# Mutating a minibinder against bacterial tRNA-specific adenosine deaminase

The target was a bacterial tRNA-specific adenosine deaminase, an enzyme that converts adenosine to inosine in tRNA. The site combined a largely hydrophobic helical surface with loops bearing charged side chains.

Target sequence: MFSDDYFMEIALNLAEEAAEDGEIPVGAVVVCRNRIIGKGRNQTEQFKDVTAHAEMLAITAATQYLGGKYLTDCTLYVTLEPCVMCAGALFWTQLGRLVIGAPDPKRGYSRIESLLLHPKTRLETGVLASESQDLLTKFFRRLRT

Starting minibinder, with 64 residues and three helices: DNPFANVKSPEDFFAVLIRLLEKILEDDEDDEETAEQKALLQMLKDKKSDPKFLRRFVDIFARQ

The predicted pose of the binder on its target:
């Protein structure tokens, strides 16, 4: 049995890969029955696609793995609070559980008053939040010249 | 209510998403932290019917 910290650490490693590539350092993994079935990292610059967020790439891989569109028995680990686009996609997949690292008060889905997640989606926040926040802080600091 | 509850197609999803992003961005703060969301909003308005742009979501909505 693997902990939430274990899977969030894997998502953090993906976020570090995004930073090394010059991308905003966000990583995500989808886990079903203790198995990683989808991975993603931010690749909007590499793919020239503003929708290529870590969450979108991870859930796309996971639904392809399962052969279906629903992630009801799955957990998404994401290092940063999703934006409204990703929250809507997660709603549509009926995600079972969402585990968030750091909050994103500027860009996150929580900017909208109502909860955007599916009513049955269980939410956990703050898992390795300091590590996620430190990575973002370092990334944006290095972009300043 | 959840604005995604009645979404039946990629087009419906993007219409809702455009509305939500416009709400988030209505303060017109011009800074680096909102630049990606502004780019997403503009791309959605420009390309909401473009098949290449919609590809990321088509598999999710086209499956049962």
């Amino acid at each position: 049995m693997f902990s939430d910290d274990y899977f969030m650490e894997i998502a953090l490693n993906l976020a570090e890969e995004a930073a090394e590539d010059g991308e905003i350092p966000v990583g995500a993994v989808v886990v079903c029955r203790n198995r990683i079935i989808g991975k993603g990292r931010n690749q909007t610059e590499q793919f020239k696609d503003v929708t290529a967020h870590a969450e979108m790439l991870a859930i796309t891989a996971a639904t392809q793995y399962l052969g279906g569109k629903y992630l009801t028995d799955c957990t998404l680990y994401v290092t940063l609070e999703p934006c409204v686009m990703c929250a809507g996609a997660l709603f549509w997949t009926q995600l079972g559980r969402l585990v968030i690292g750091a909050p994103d008060p500027k860009r996150g889905y929580s900017r909208i008053e109502s909860l955007l997640l599916h009513p049955k989606t269980r939410l956990e926040t703050g898992v390795l939040a300091s590590e996620s926040q430190d990575l973002l802080t370092k990334f944006f600091r290095r972009l300043r010249t | 209510d959840n604005p995604f509850a009645n979404v039946k197609s990629p087009e419906d999803f993007f219409a809702v998403l455009i509305r939500l992003l416009e709400k988030i961005l209505e303060d017109d703060e011009d800074d680096e932290e909102t630049a990606e969301q502004k780019a997403l909003l503009q791309m959605l308005k420009d390309k909401k019917s473009d098949p290449k742009f919609l590809r990321r979501f088509v598999d999710i909505f086209a499956r049962q």

All structures and effects on binding described here were computed, and none was measured. Each mutant was built on and compared with the template, meaning the best design up to that point.

## Helical faces and flanking loops

Met43Thr + Arg56Lys was predicted to improve binding and became the template. In helix 2, Thr43 rested on target Val50 as methionine had. In helix 3, Lys56 kept the salt bridge to target Asp49 but gave up arginine's packing and its hydrogen bonds to target Thr51. These contacts did not explain the gain.

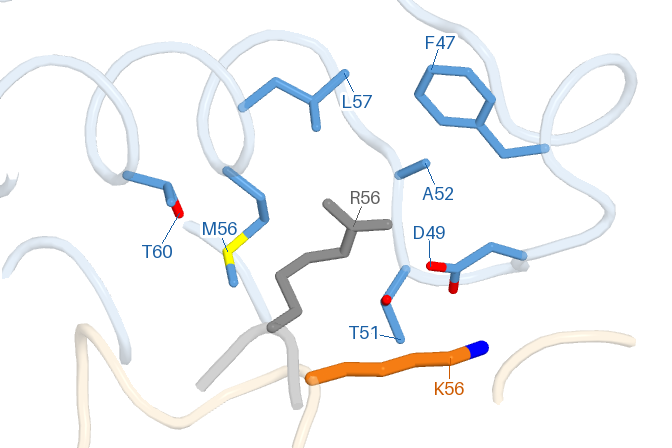
Arg56Lys near target Asp49, Thr51 and Met56, with the old side chain gray, the new one orange and target residues blue. In every panel, a dashed line is a polar contact in that particular model; only those that persist from model to model count as bonds in the text.

Asn2Thr + Leu17Phe was predicted to impair binding severely, and no reliable bound arrangement emerged. Asn2 had hydrogen-bonded to the backbone of target Leu115 and Leu116, while Leu17 lay against target Val84 and Met85. Either broken hydrogen bonds or crowding by the ring could have been responsible.

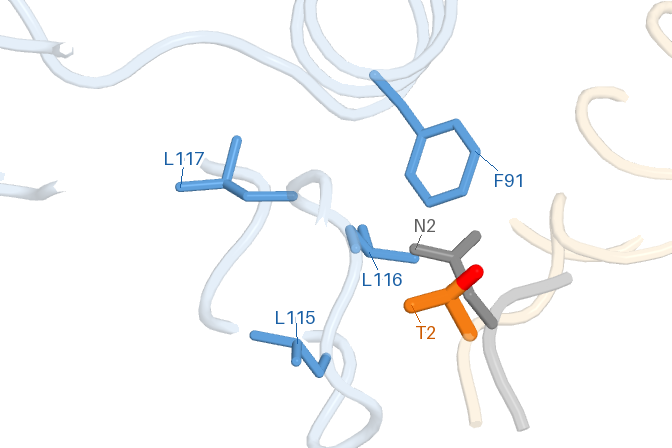
Asn2Thr beside target Phe91, Leu115, Leu116 and Leu117.

With Glu33Met + Lys56Arg, predicted binding was essentially unchanged, so the template stayed. Loop residue Met33 kept glutamate's contact with target Phe140 and exchanged target Lys106 for target Ile24 and Arg107. Arg56 still paired with target Asp49. New packing may have offset losses such as the salt bridge from binder Asp31 to target Lys106.

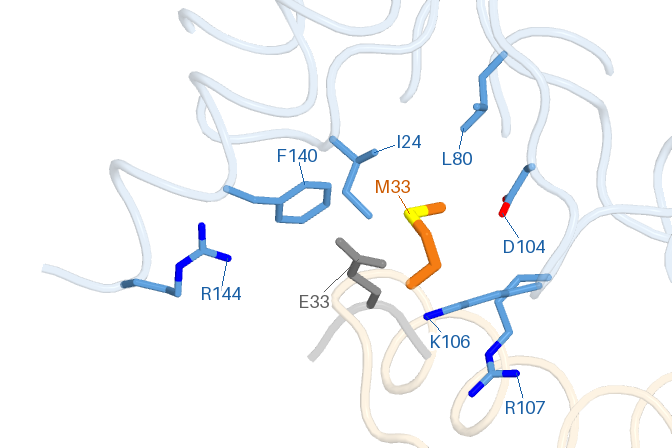
Glu33Met among target Ile24, Lys106, Arg107 and Phe140.

Ile24Leu + Leu40Ala was predicted to be highly damaging, leaving the binder's placement uncertain. Binder Ile24 had nestled against target Val84, Arg111 and Ile112, and Leu40 against target Val50 and Met85. Reshaping one hydrophobic contact while truncating another probably spoiled the fit.

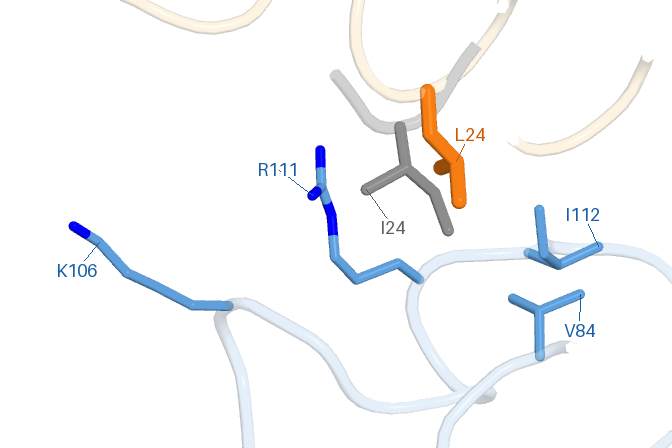
Ile24Leu near target Val84, Arg111 and Ile112.

The Leu17Met + Lys56Tyr mutant was predicted to bind worse. Met17 touched target Met85 but no longer Val84. Tyr56 lay against target Met56 and hydrogen-bonded to its backbone, but the salt bridge to target Asp49 was gone. Both lysine and arginine had made that bridge, suggesting that positive charge was useful here.

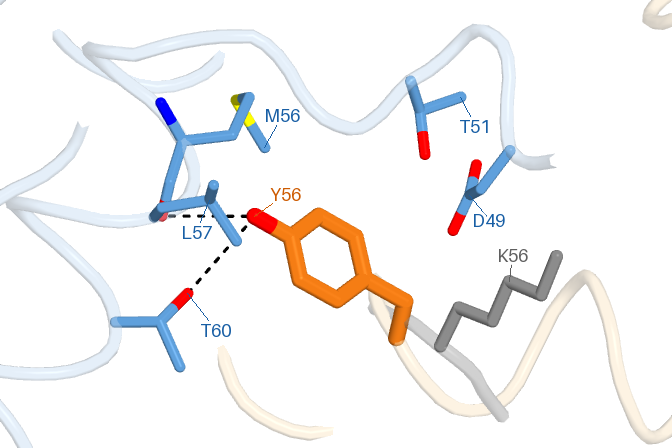
Lys56Tyr beside target Asp49, Thr51 and Met56.

Val58Ala + Asp59Thr was predicted to be tolerated, without a gain, and was not carried forward. In helix 3, neither residue at position 58 engaged the target steadily, and position 59 only grazed the surface around target Gln64 before and after. There was apparently little to lose.

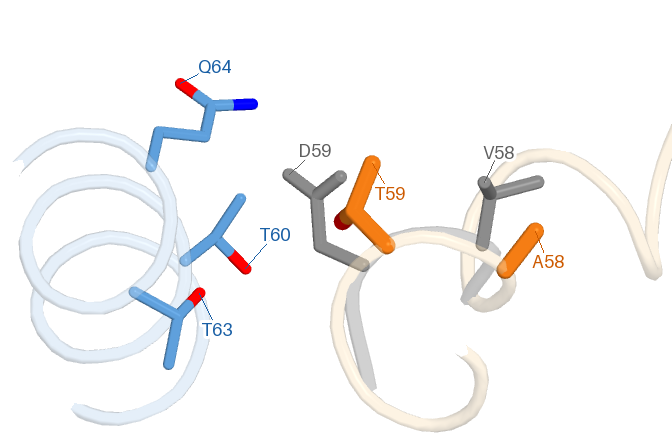
Val58Ala and Asp59Thr with target Thr60, Thr63 and Gln64.

Asp28Phe + Asp31Glu, in the loop between helices 1 and 2, was predicted to diminish binding. The aspartates had formed salt bridges with target Arg111 and Lys106, respectively. Phe28 leaned on both basic residues, while Glu31 made no lasting contact. Packing seemed a poor substitute for the two charge pairs.

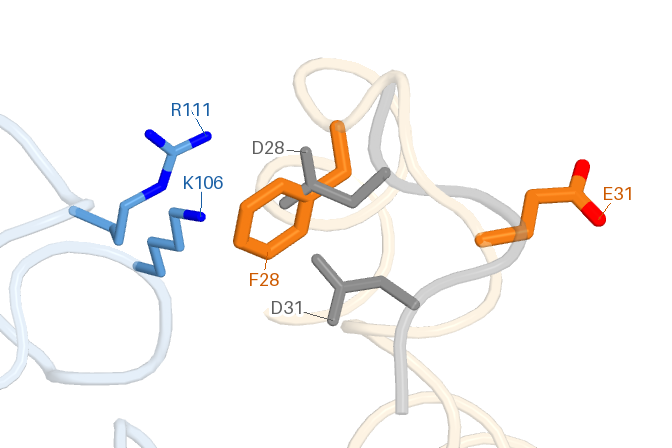
Asp28Phe and Asp31Glu near target Lys106 and Arg111.

For Glu33Asp + Leu40Phe, predicted binding was sharply reduced, with no dependable model of the complex. Glu33 had contacted target Lys106 and Phe140, and Leu40 target Val50 and Met85. Shorter reach at the first position or excess bulk at the second were both plausible causes.

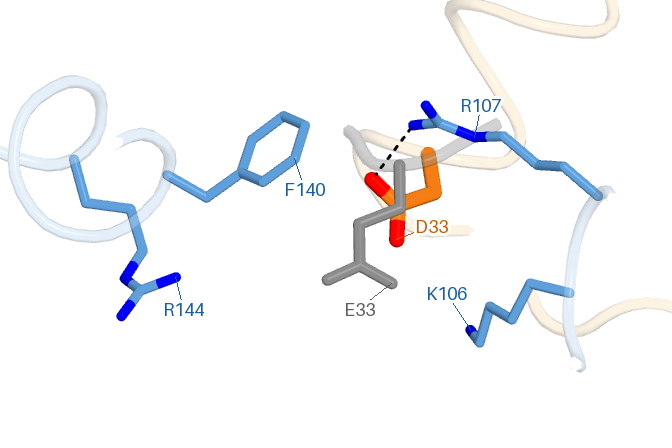
Glu33Asp with target Lys106, Arg107, Phe140 and Arg144.

## Around the target's hydrophobic patch

Leu17Thr + Arg63Asn was predicted to boost binding, and both mutations entered the template. Thr17 kept target Met85 but lost Val84, while position 63 still only brushed target Lys69. Binder Phe13 newly reached target Ala89, and binder Leu40 target Thr51. The smaller threonine may have let these side chains settle closer, though its effect was not isolated.

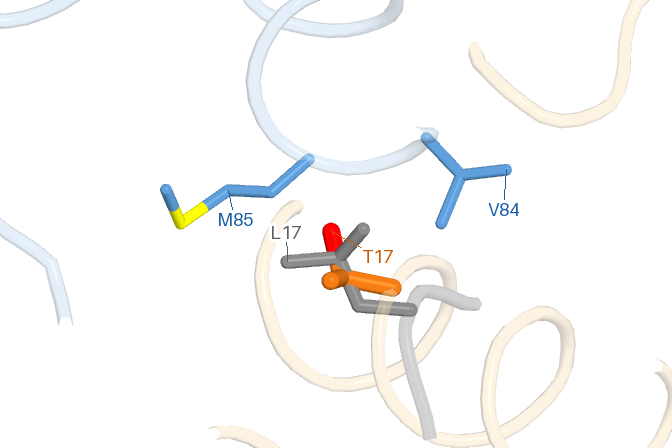
Leu17Thr beside target Val84 and Met85.

Phe13Val + Phe53Tyr was predicted to diminish binding greatly. In helix 1, Phe13 had covered target Met85, Gly88 and Ala89, whereas valine met only target Trp92. Tyr53 preserved the contact with target Thr51. Losing the ring at position 13 was the likelier cause, since small residues such as glycine and alanine leave room for a large partner.

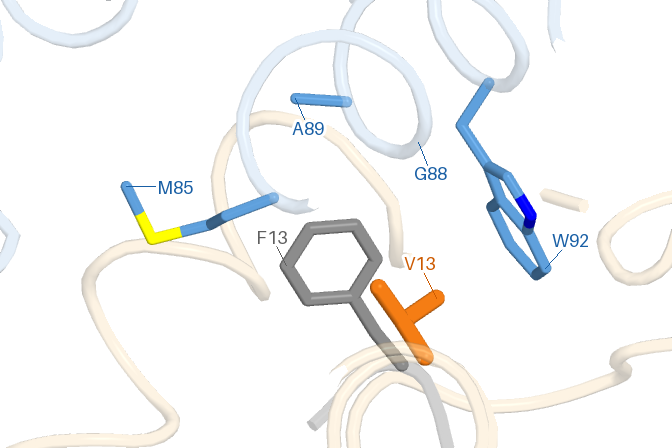
Phe13Val near target Met85, Gly88, Ala89 and Trp92.

Asp28Gln + Gln37Leu was predicted to be advantageous and became the template. Gln28 traded the salt bridge with target Arg111 for packing against target Lys106 and a hydrogen bond to its backbone. In helix 2, Leu37 lost a hydrogen bond to the backbone of target Arg107 but stayed against that residue and added target Cys83, a suitable partner for a nonpolar side chain. Binder Glu33 also gained a backbone hydrogen bond to target Arg107 and a salt bridge with target Arg144.

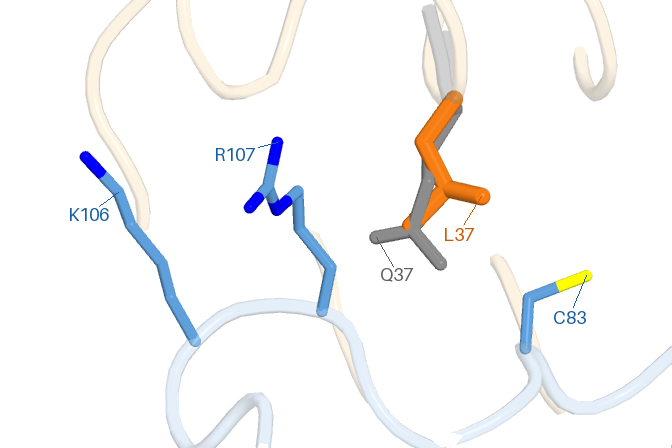
Gln37Leu beside target Cys83, Lys106 and Arg107.

The Gln28Phe + Leu40Ile mutant was predicted to bind far worse. Phe28 lay against target Lys106 and Arg111 but could not supply glutamine's hydrogen bond. Ile40 held target Val50 and lost Met85, suggesting that leucine's branching was better placed to span the two.

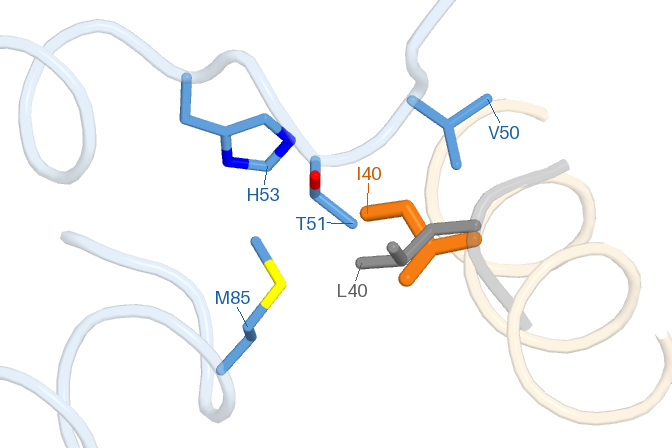
Leu40Ile among target Val50, Thr51, His53 and Met85.

Phe14Leu + Leu21Phe, both in helix 1, was predicted to impair binding. Position 14 lost its faint contact with target Met85. Phe21 extended leucine's footprint from target Val84 to Cys83 and Met85, but binder Phe13 came off target Ala89. The larger ring may have gained contacts at the expense of the helix's overall seating.

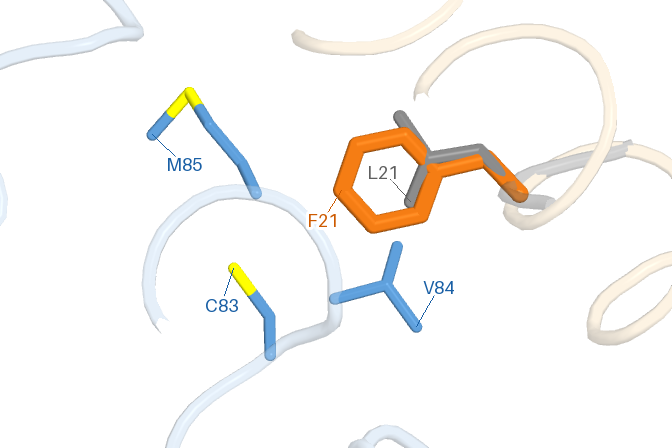
Leu21Phe with target Cys83, Val84 and Met85.

After Thr43Ala + Val58Ala, predicted binding was reduced. Ala43 still touched target Val50, and position 58 remained off the interface. Binder Glu36 lost its contacts with target Asn42 and Thr44, although it also escaped the like charge of target Glu23. Because Val58Ala had appeared in a tolerated pair, Thr43Ala was the more probable cause.

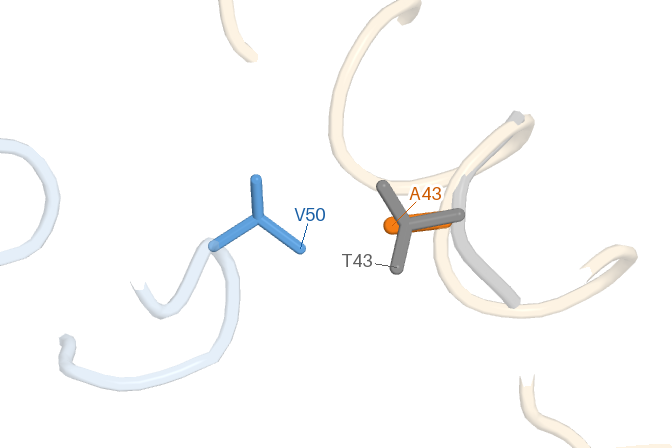
Thr43Ala beside target Val50.

## The binder's acidic loop and chain termini

Glu33Gly + Phe57Leu was predicted to be severely damaging. Glycine lost the salt bridges to target Lys106 and Arg144 and the contact with Phe140, and probably loosened the loop, since binder Glu32 and Thr34 also lost contacts. In helix 3, Leu57 no longer reached target Thr51 and Met56 as the ring had. Two regions therefore suffered together.

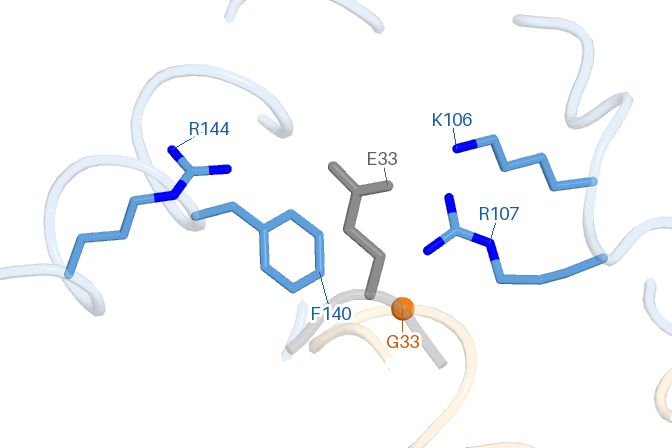
Glu33Gly near target Lys106, Arg107, Phe140 and Arg144.

With Ile24Lys + Glu33Ala, predicted binding was greatly reduced, and the binder shifted on the target. Lys24 lost target Val84 and placed a positive charge near target Arg111. Ala33 touched target Lys106 and Arg107 but could form no salt bridges. Making the binder more positive probably suited this basic stretch poorly.

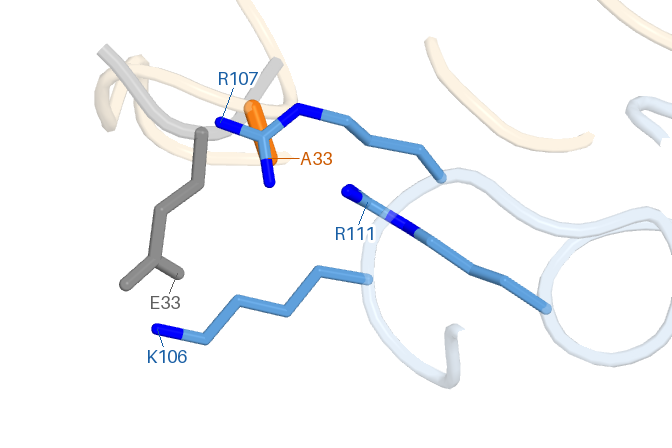
Glu33Ala with target Lys106, Arg107 and Arg111, the old binder overlaid on the new pose.

Gln28Phe + Gln64Thr was predicted to diminish binding. Phe28 again rested on target Lys106 and Arg111 without the hydrogen bond to the Lys106 backbone. At the binder's C terminus, Thr64 lost glutamine's contact with target Trp92. Either loss could have contributed.

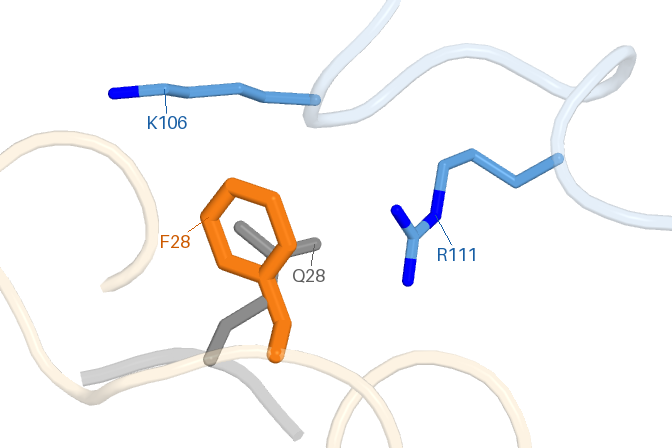
Gln28Phe beside target Lys106 and Arg111.

The Lys23Leu + Glu33Asp mutant was predicted to bind worse. Leu23 only skimmed target Ile112, against which the long lysine had lain. Asp33 kept the salt bridge to target Lys106 and the backbone hydrogen bond to Arg107 but lost target Phe140 and Arg144, presumably because it was one methylene shorter.

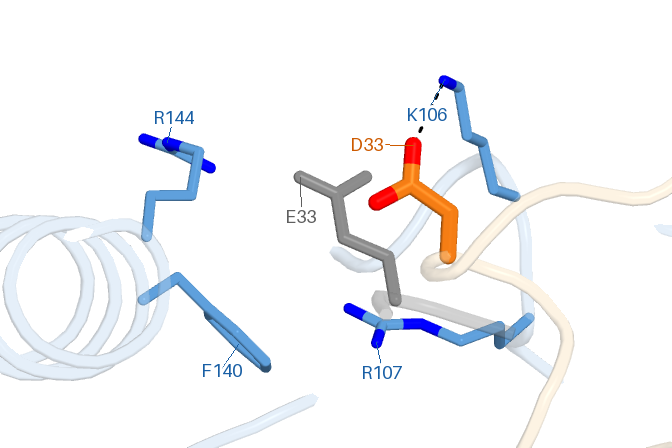
Glu33Asp among target Lys106, Arg107, Phe140 and Arg144.

Asp1Gln + Gln64Met was predicted to improve binding and was kept. Position 1 remained in marginal contact with target Ser114. Met64 lay against target Trp92 as glutamine had, and its nonpolar side chain may have suited the indole ring better. Binder Phe14 also settled onto target Met85, and binder Asp59 hydrogen-bonded to target Gln64.

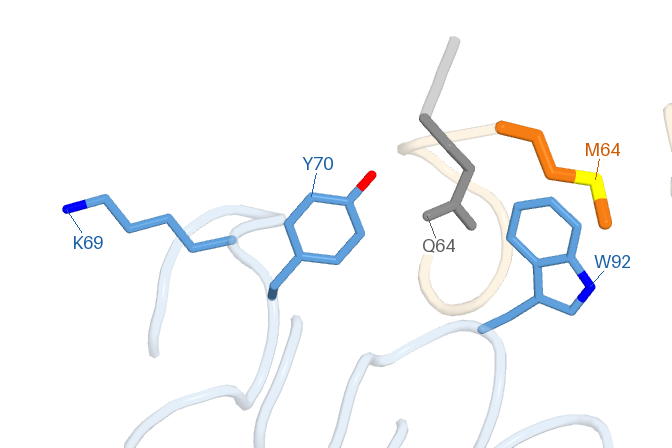
Gln64Met near target Lys69, Tyr70 and Trp92.

## The interface as a whole

The best design carried Asp1Gln + Leu17Thr + Asp28Gln + Gln37Leu + Met43Thr + Arg56Lys + Arg63Asn + Gln64Met. It was predicted to bind far better than the starting minibinder, with a confidently modelled interface.

Final sequence: QNPFANVKSPEDFFAVTIRLLEKILEDQEDDEETAELKALLQTLKDKKSDPKFLRKFVDIFANM

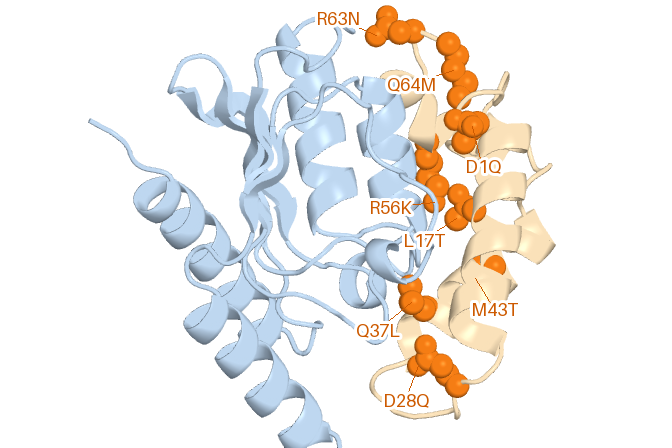
The final complex, with the target pale blue, the binder pale orange and side chains that differ from the start as orange spheres.

Mutations came in pairs, so preferences at single positions remained inferences. The predictions favored a hydrophobic center, with binder Phe13, Leu20, Leu21 and Ile24 covering the target surface around Val84, Met85 and Gly88, and binder Leu40 spanning target Val50 and Met85. Around it, they favored threonine at binder positions 17 and 43, leucine at 37 against target Cys83, an aromatic ring at 57 and methionine at 64 against target Trp92.

At the polar edges, the favored binder had Asn2 and Gln28 hydrogen-bonding to target backbone, a positive residue at 56 facing target Asp49, and Asp31 and Glu33 facing target Lys106. Length appeared to matter at binder position 33, where methionine was tolerated but aspartate, alanine and glycine occurred only in mutants predicted to bind worse. The predictions also argued against phenylalanine at binder positions 17, 21 and 28, removing the rings at 13 and 57, placing lysine at 24, and changing the size or branching of Leu40.